# Substitutions in a minibinder against a bacterial 4Fe-4S dicluster protein

The target was a bacterial 4Fe-4S dicluster domain-containing protein.

Target sequence: MAAFKERPTDLQNHDYPKITIFSDWCKRCGICVAFCPKKVLAMDQDRKVYVQSRENCIACHMCELRCPDFAINVEEGRTISATGEKGA

Starting binder sequence: SMAMRALENFMFAVRNGLLDGHREETMRLLDDVFNASSDETRMRRASDFHVALFRTIFDMAKKKGYSKEDVFRLFREFARERYREYRANN

In silico complex, binder last:
């Protein structure tokens, strides 16, 4: 089931935002998960943040702006402009 | 705490000249964080403070030709030293 369907597009596609999480820096506050409008981020059983739905990311940057420890970084894809933030 | 992180990040932004036209406005938001009457309100205000802080920094950096990544590189370098201390406790 997992052999042929999902991996290459989601991880390497420059059209999707690249989301990097520095788990060792994360204080497990949950703010980025709570404020993600597209539920791209989730917490595991240890409250560590991970990316569950990268393709849903609209590059709003709220998680970066709200993280006081800079434990998350979002690099935009080339063509994402759903929020209008790209026009600035 | 979120409030102390907000203060540290504000002071770093001032030190690096990232708020020159907006220092007073940003300081007022930081004051509201420390004047919060409950832990829940304080956490919400600190989160909103970080949004306002980085919107200001990013807009000004963009006008000067710096990228979002340039701004985050500066803050990550600052935070790296805090992480060395924090890791001793976790």
């Amino acid at each position: 089931m997992a052999a042929f369907k999902e991996r290459p597009t989601d991880l390497q596609n420059h059209d999707y935002p690249k989301i990097t999480i520095f788990s060792d820096w994360c204080k497990r506050c949950g703010i980025c998960v709570a404020f993600c409008p597209k539920k791209v981020l989730a917490m595991d059983q240890d409250r560590k943040v991970y990316v569950q739905s990268r393709e849903n990311c609209i590059a709003c940057h709220m998680c970066e702006l709200r993280c006081p420890d800079f434990a998350i970084n979002v690099e935009e894809g080339r063509t994402i402009s759903a929020t209008g933030e790209k026009g600035a | 705490s979120m409030a102390m992180r907000a203060l540290e990040n504000f002071m770093f932004a001032v030190r690096n000249g990232l708020l020159d036209g907006h220092r007073e406005e940003t300081m007022r938001l930081l004051d509201d964080v420390f004047n919060a009457s409950s832990d829940e309100t304080r956490m919400r205000r600190a989160s909103d403070f970080h949004v306002a802080l980085f919107r200001t920094i990013f807009d000004m950096a963009k006008k000067k030709g710096y990228s979002k990544e340039d701004v985050f590189r500066l803050f990550r370098e600052f935070a790296r030293e805090r992480y060395r201390e924090y890791r001793a406790n976790n």

All structures and effects on binding were computed, not measured.

## Helices 1 and 4 and the target loops

The first design, R5F+D48R+K62E+Y83L, was predicted to bind worse than the starting binder and could not be placed reliably on the target. Binder R5 and D48 had formed salt bridges with target D69 and R66, and Y83 had rested against target W25. Both charge pairs were removed, but no single substitution could be blamed.

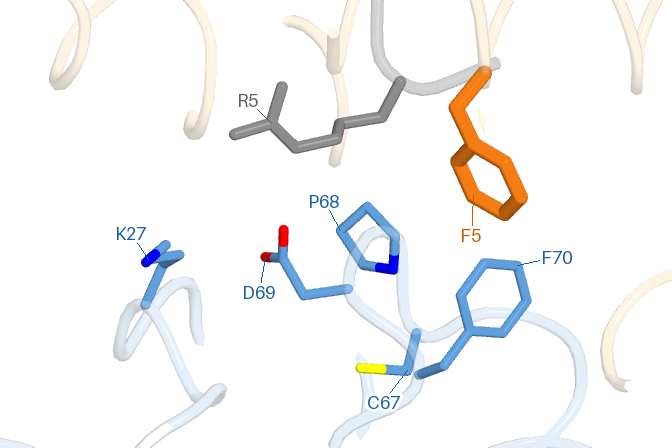
Binder R5F near target K27, P68 and D69, with the old side chain gray, the new one orange and target residues blue. These views use one predicted model apiece and draw its polar contacts as dashes; a bond that most other predictions lack is treated as absent in the text.

M2Q+N9E+D48N+F72M was disfavored by the calculation, with no dependable binding mode. In the starting binder, which remained the working design, M2 touched target I31 and P68, N9 hydrogen-bonded to the P68 backbone, and F72 lay against target E64. A glutamate at position 9 may have been repelled by target D69.

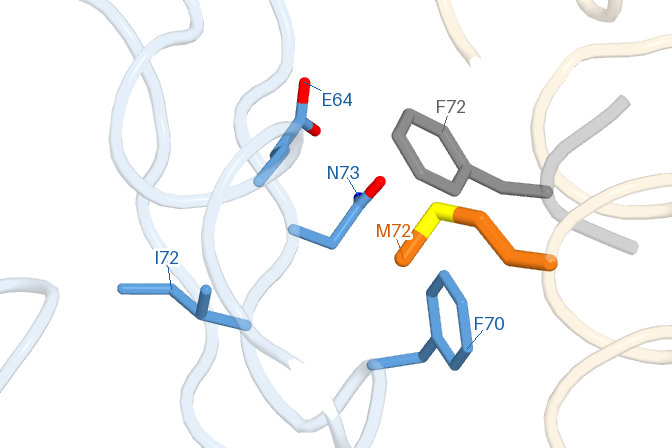
Binder F72M with target E64, F70 and N73.

Predicted affinity fell with F72A alone, and the binder's position became uncertain. Alanine cannot reach as far as the helix 4 ring that had met target E64, which suggested that this site needs a large side chain to fill the space between the proteins.

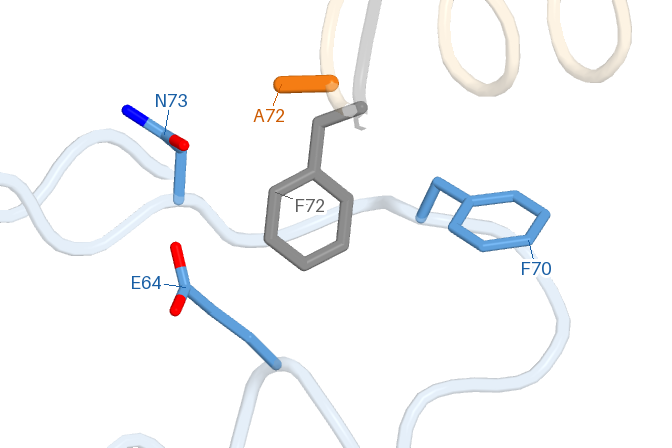
Binder F72A, overlaid on the earlier pose, with target E64, F70 and N73.

M2K+R55H+F75I+R76K was predicted to be damaging and yielded no well-defined complex. Binder F75 had contacted target F70, with R76 grazing W25, F70 and N73. Losing that aromatic pairing, or placing a charge at position 2 beside nonpolar target I31, could have contributed.

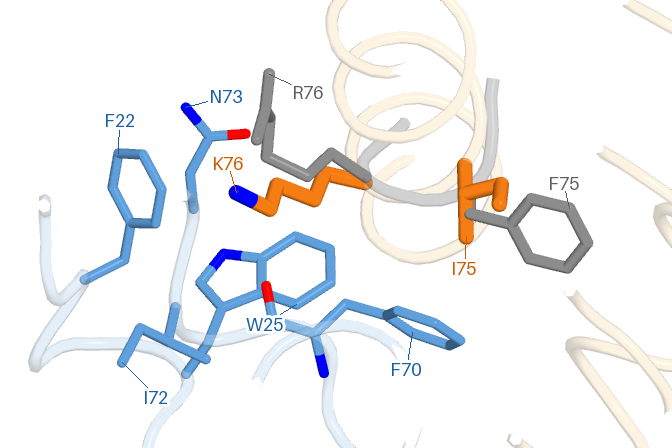
Binder R76K and F75I with target F22, W25, F70 and N73.

N9H+F72Y+R82N+Y86F was predicted to be tolerated, with no clear gain, and was not kept. Binder H9 preserved the hydrogen bond to the target P68 backbone. In a shifted pose, Y72 left target E64 for F22, F70 and N73 and hydrogen-bonded to the backbone of target I72. Binder S47 and Y83 lost their contacts with target I31 and W25, so gains and losses may have cancelled.

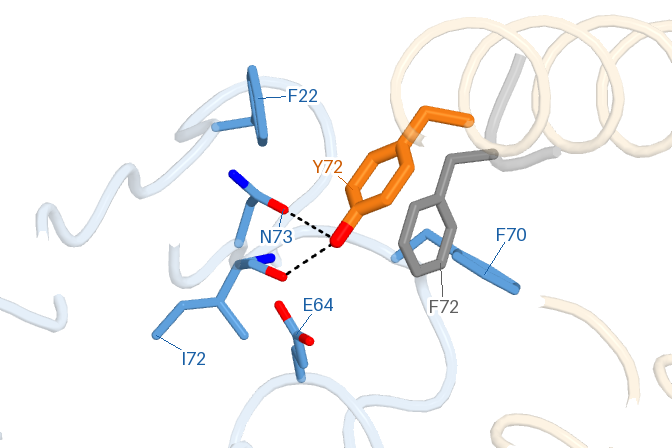
Binder F72Y with target F22, E64, F70, I72 and N73, the old binder overlaid on the new pose.

## Helix 3 opposite target R66

D48K left predicted affinity essentially unchanged and was not adopted. The salt bridge to target R66 disappeared, and the lysine found no stable partner. Since even a charge reversal was accommodated, this bridge appeared dispensable, and its loss was unlikely to explain the earlier results with D48R and D48N.

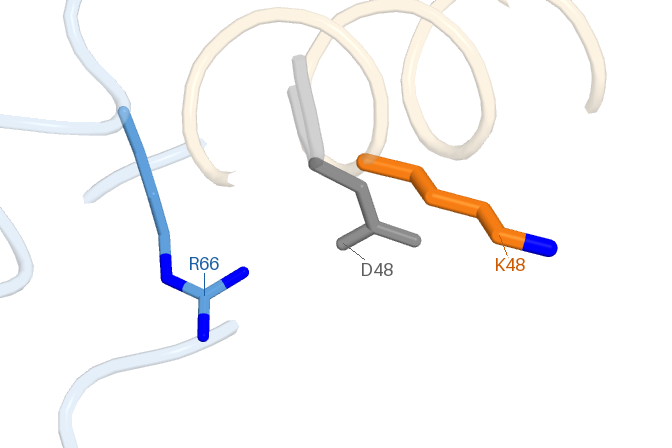
Binder D48K beside target R66.

The modelled interaction became weaker with S47D, and no reliable pose emerged. Binder S47 had touched target I31 while hydrogen-bonding to R66. Although aspartate might be expected to pair with that arginine, burying a larger, charged group next to I31 probably cost more than it returned.

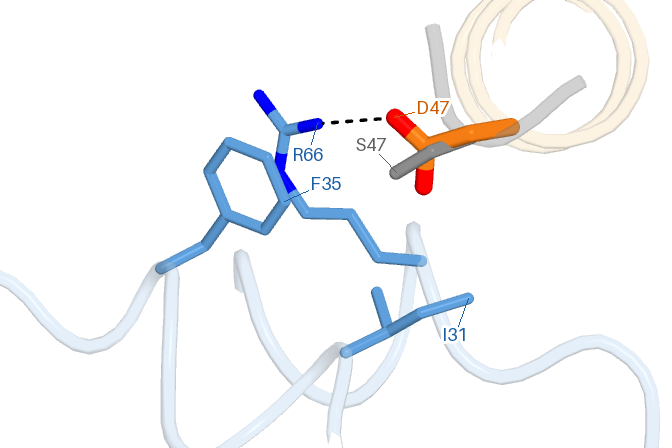
Binder S47D with target I31, F35 and R66.

## Around target W25, P68 and F70

The calculation disfavored K68L+A79V+R82S+Y83F, leaving the binding geometry unresolved. Binder A79 had sat against target F70 and Y83 against W25, whereas K68 and R82 had only brushed the target. The branched valine may have crowded F70, although it was not examined separately.

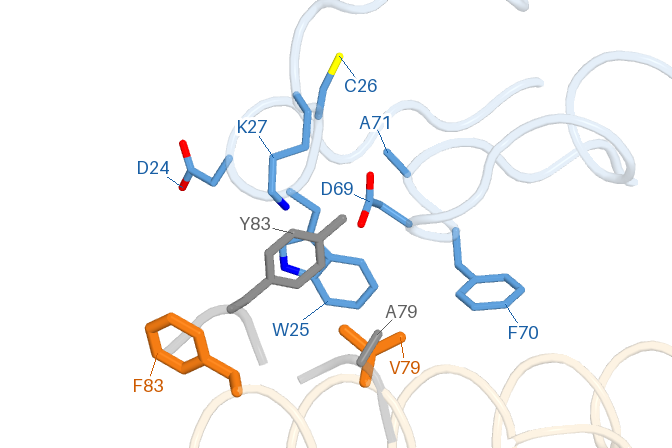
Binder Y83F and A79V, overlaid on the earlier pose, with target D24, W25, K27 and F70.

N9S+K68D+E69S+R76L was predicted to bind worse and did not settle into a credible complex. Of the replaced binder residues, only N9 had made substantial contacts, with target P68 and F70. Serine may have been too short to maintain them, but the other substitutions could also have mattered.

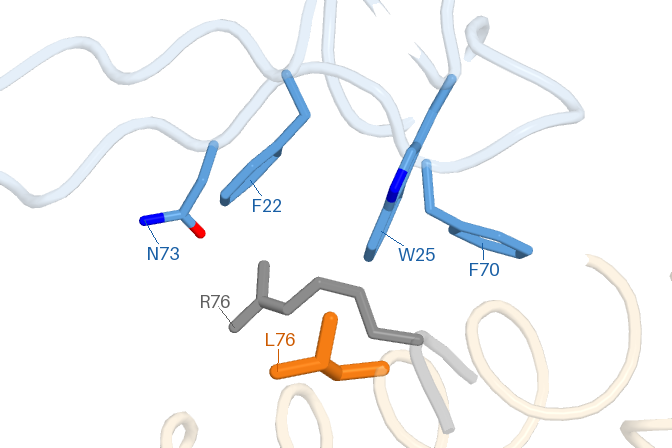
Binder R76L, overlaid on the earlier pose, with target W25, F70 and N73.

On its own, N9K lowered predicted affinity and left the placement in doubt. Lysine offered no evident benefit from the nearby target D69. Because histidine had been accommodated in an earlier combination, the site seemed to suit a compact polar group better than a long, charged one.

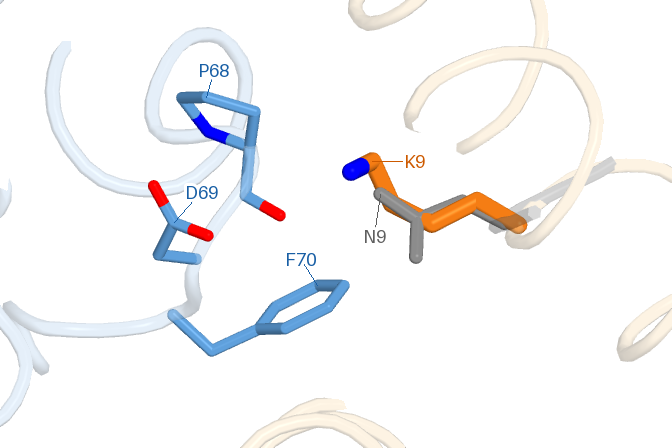
Binder N9K, overlaid on the earlier pose, with target P68, D69 and F70.

M2Q+K62E+K68R+Y83L made little difference to predicted binding and was set aside. Binder Q2 kept contact with target P68 but not I31, L83 still touched target W25, and N9 lost its hydrogen bond. None of these features therefore looked essential. K62E and Y83L had also appeared in the first design, which, together with the D48K result, cast suspicion on R5F.

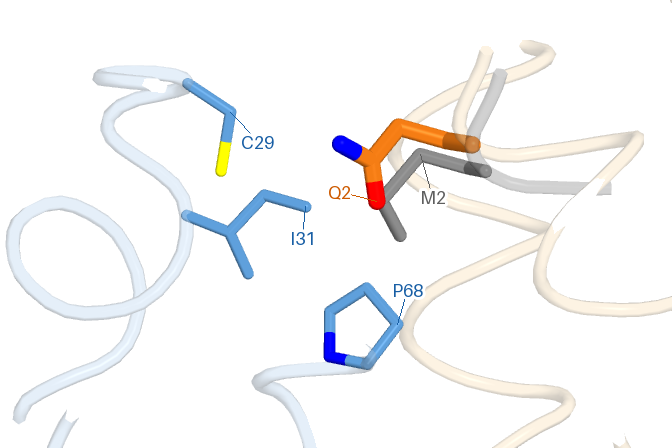
Binder M2Q with target C29, I31 and P68.

R5F+V51R+R55K+S67D was predicted to be damaging, and the binder could not be positioned with confidence. R5F again removed the bridge to target D69. V51R offered another explanation, since it put a long cation where valine had nestled among target M62, L65 and the positively charged R66.

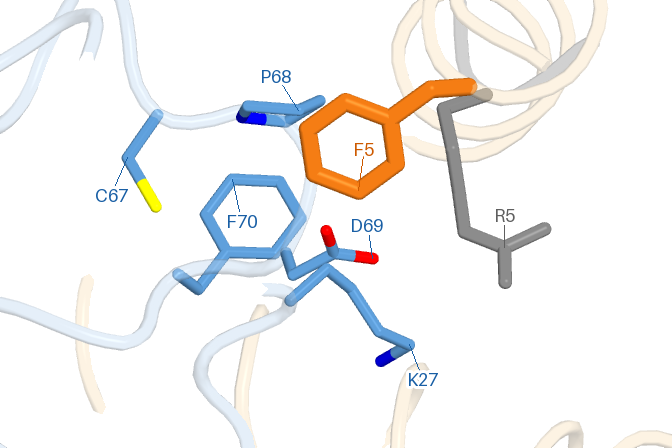
Binder R5F, overlaid on the earlier pose, with target K27, P68 and D69.

## Helix 3 and the surface around target I31

Predicted affinity dropped with S47F+H50L+K62I+R76M, which gave no trustworthy arrangement. Binder S47 and H50 had both contacted target R66, with H50 also reaching P68. The nonpolar replacements could not form side-chain hydrogen bonds, and phenylalanine may have been too bulky for the serine site.

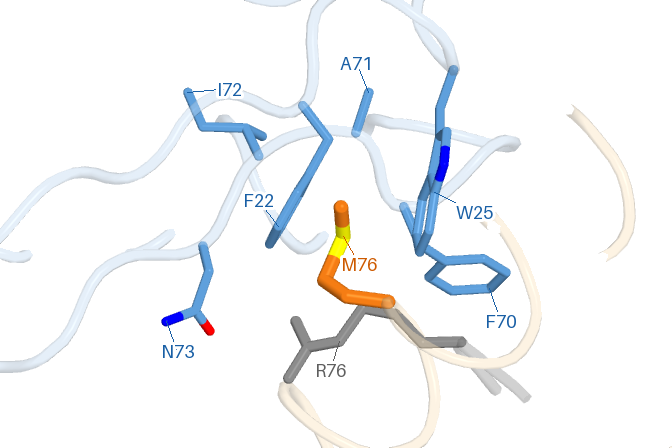
Binder R76M, overlaid on the earlier pose, with target F22, W25, F70 and N73.

M43W+S47E+K68Q+R80E was disfavored by the calculation and lacked a clear binding mode. Binder M43 and S47 had both lain against target I31, and both were enlarged. S47E repeated the acidic change that had been unfavorable as S47D, making it a plausible but unproven cause.

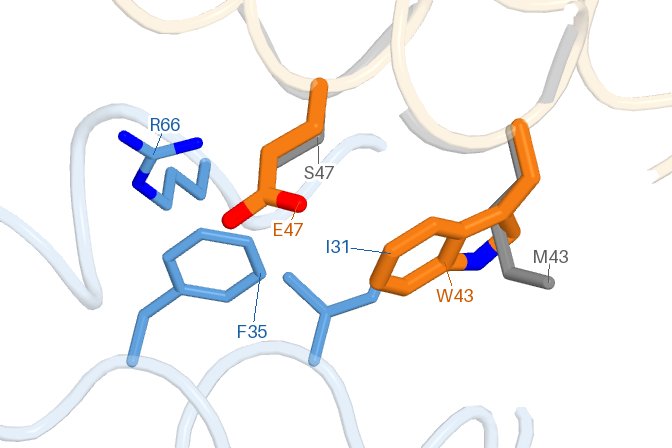
Binder S47E and M43W, overlaid on the earlier pose, with target I31, F35 and R66.

R44Y was predicted to bind far better and became the working design. The arginine had made no lasting contact, whereas the tyrosine lay against target I31 and F35. Its ring probably shielded this hydrophobic patch from water, extending the interface to a new aromatic partner. The gain came despite binder N9 losing contact with target F70.

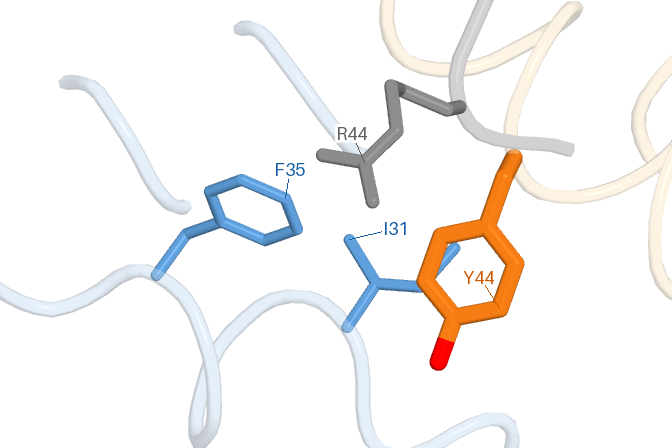
Binder R44Y with target I31 and F35.

## Target L65 and the interface edges

Added to R44Y, A52E+F54M+R55L+Y83D strengthened the modelled interaction and was carried forward. Binder M54 kept contact with target F70 but gave up L65, which the new L55 covered instead. D83 remained against target W25 and exchanged the tyrosine's hydrogen bond to the D24 backbone for a salt bridge with K27. E52 had no stable partner. The leucine's nonpolar contact and the new charge pair were both plausible contributors, though neither was isolated.

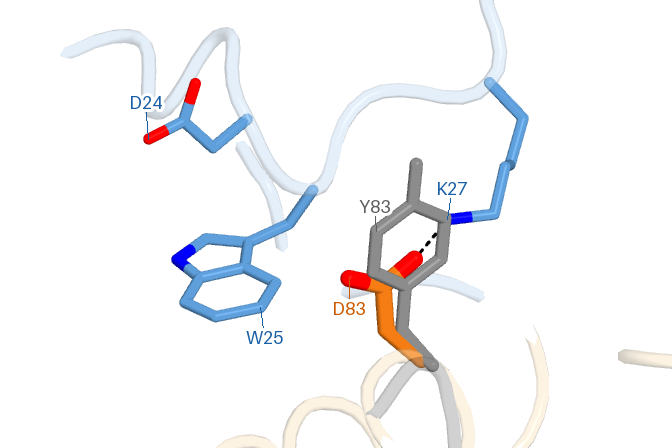
Binder Y83D with target D24, W25 and K27, the old binder overlaid on the new pose.

Predicted affinity rose with M2F+M11R+D59K+F72Y, and this became the working design. Binder F2 retained the methionine's contacts with target I31 and P68 and added C29, suggesting that the broad ring covered this nonpolar surface more fully. Y72 touched target F70, as F72 had in the preceding design. R11 and K59 made no persistent contacts, although an indirect effect of their charge could not be excluded.

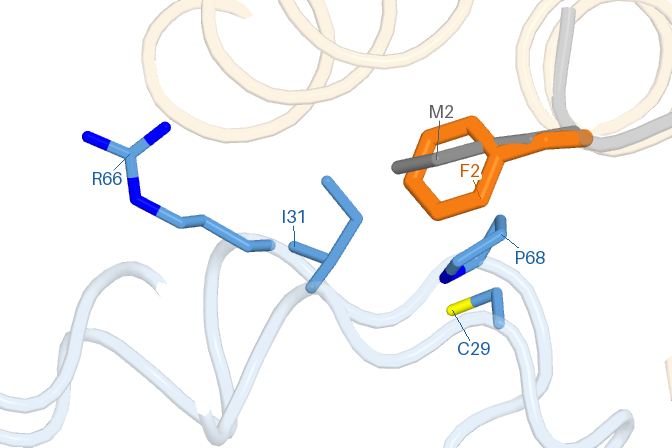
Binder M2F with target C29, I31 and P68.

Y72W was predicted to be tolerated but brought no clear advantage, so tyrosine was retained. The indole reached target E64 and L65 as well as F70. The wider contact did not explain the unchanged result, but the site evidently accepted several aromatic side chains.

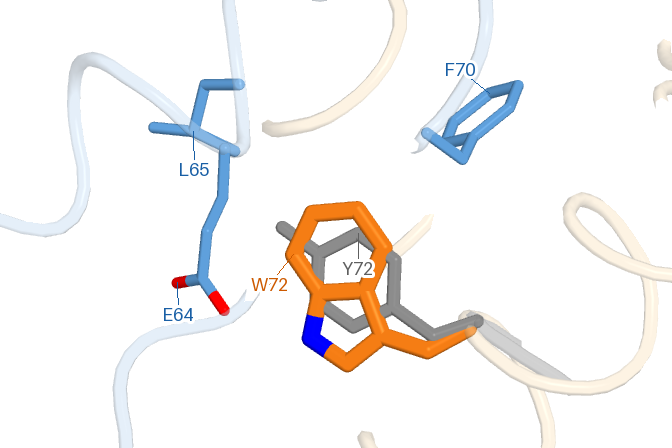
Binder Y72W with target E64, L65 and F70.

## What the predictions favor

The best design combined R44Y with A52E+F54M+R55L+Y83D and M2F+M11R+D59K+F72Y. It had a confidently modelled interface and was predicted to bind far better than the starting binder.

Final binder sequence: SFAMRALENFRFAVRNGLLDGHREETMRLLDDVFNASSDETRMYRASDFHVELMLTIFKMAKKKGYSKEDVYRLFREFARERDREYRANN

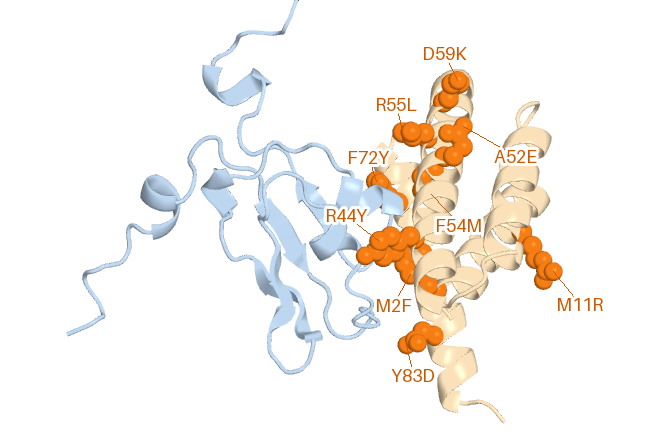
The final complex, with the target pale blue, the binder pale orange and side chains that differ from the start as orange spheres.

The predictions favor broad nonpolar coverage of two target surfaces. Around target I31, F35 and P68, the best-supported choice is tyrosine at binder position 44, accompanied by F2 and M43. Around target M62, L65 and F70, the model places hydrophobic binder residues V51, M54, L55, F58 and F75, with a large aromatic at position 72.

Polar groups complete the interface. Binder R5 and R82 pair with target D69, and D83 with target K27, although none of these bridges was tested alone. Compact polar residues suit binder positions 9 and 47, beside target P68 and R66, and H50 hydrogen-bonds to the target L65 backbone. The salt bridge from binder D48 appears optional.

The calculations argue most directly against alanine at binder position 72, lysine at 9 and aspartate at 47. R5F, V51R and bulky residues at 47 appeared only in disfavored combinations, so they warrant caution on weaker evidence.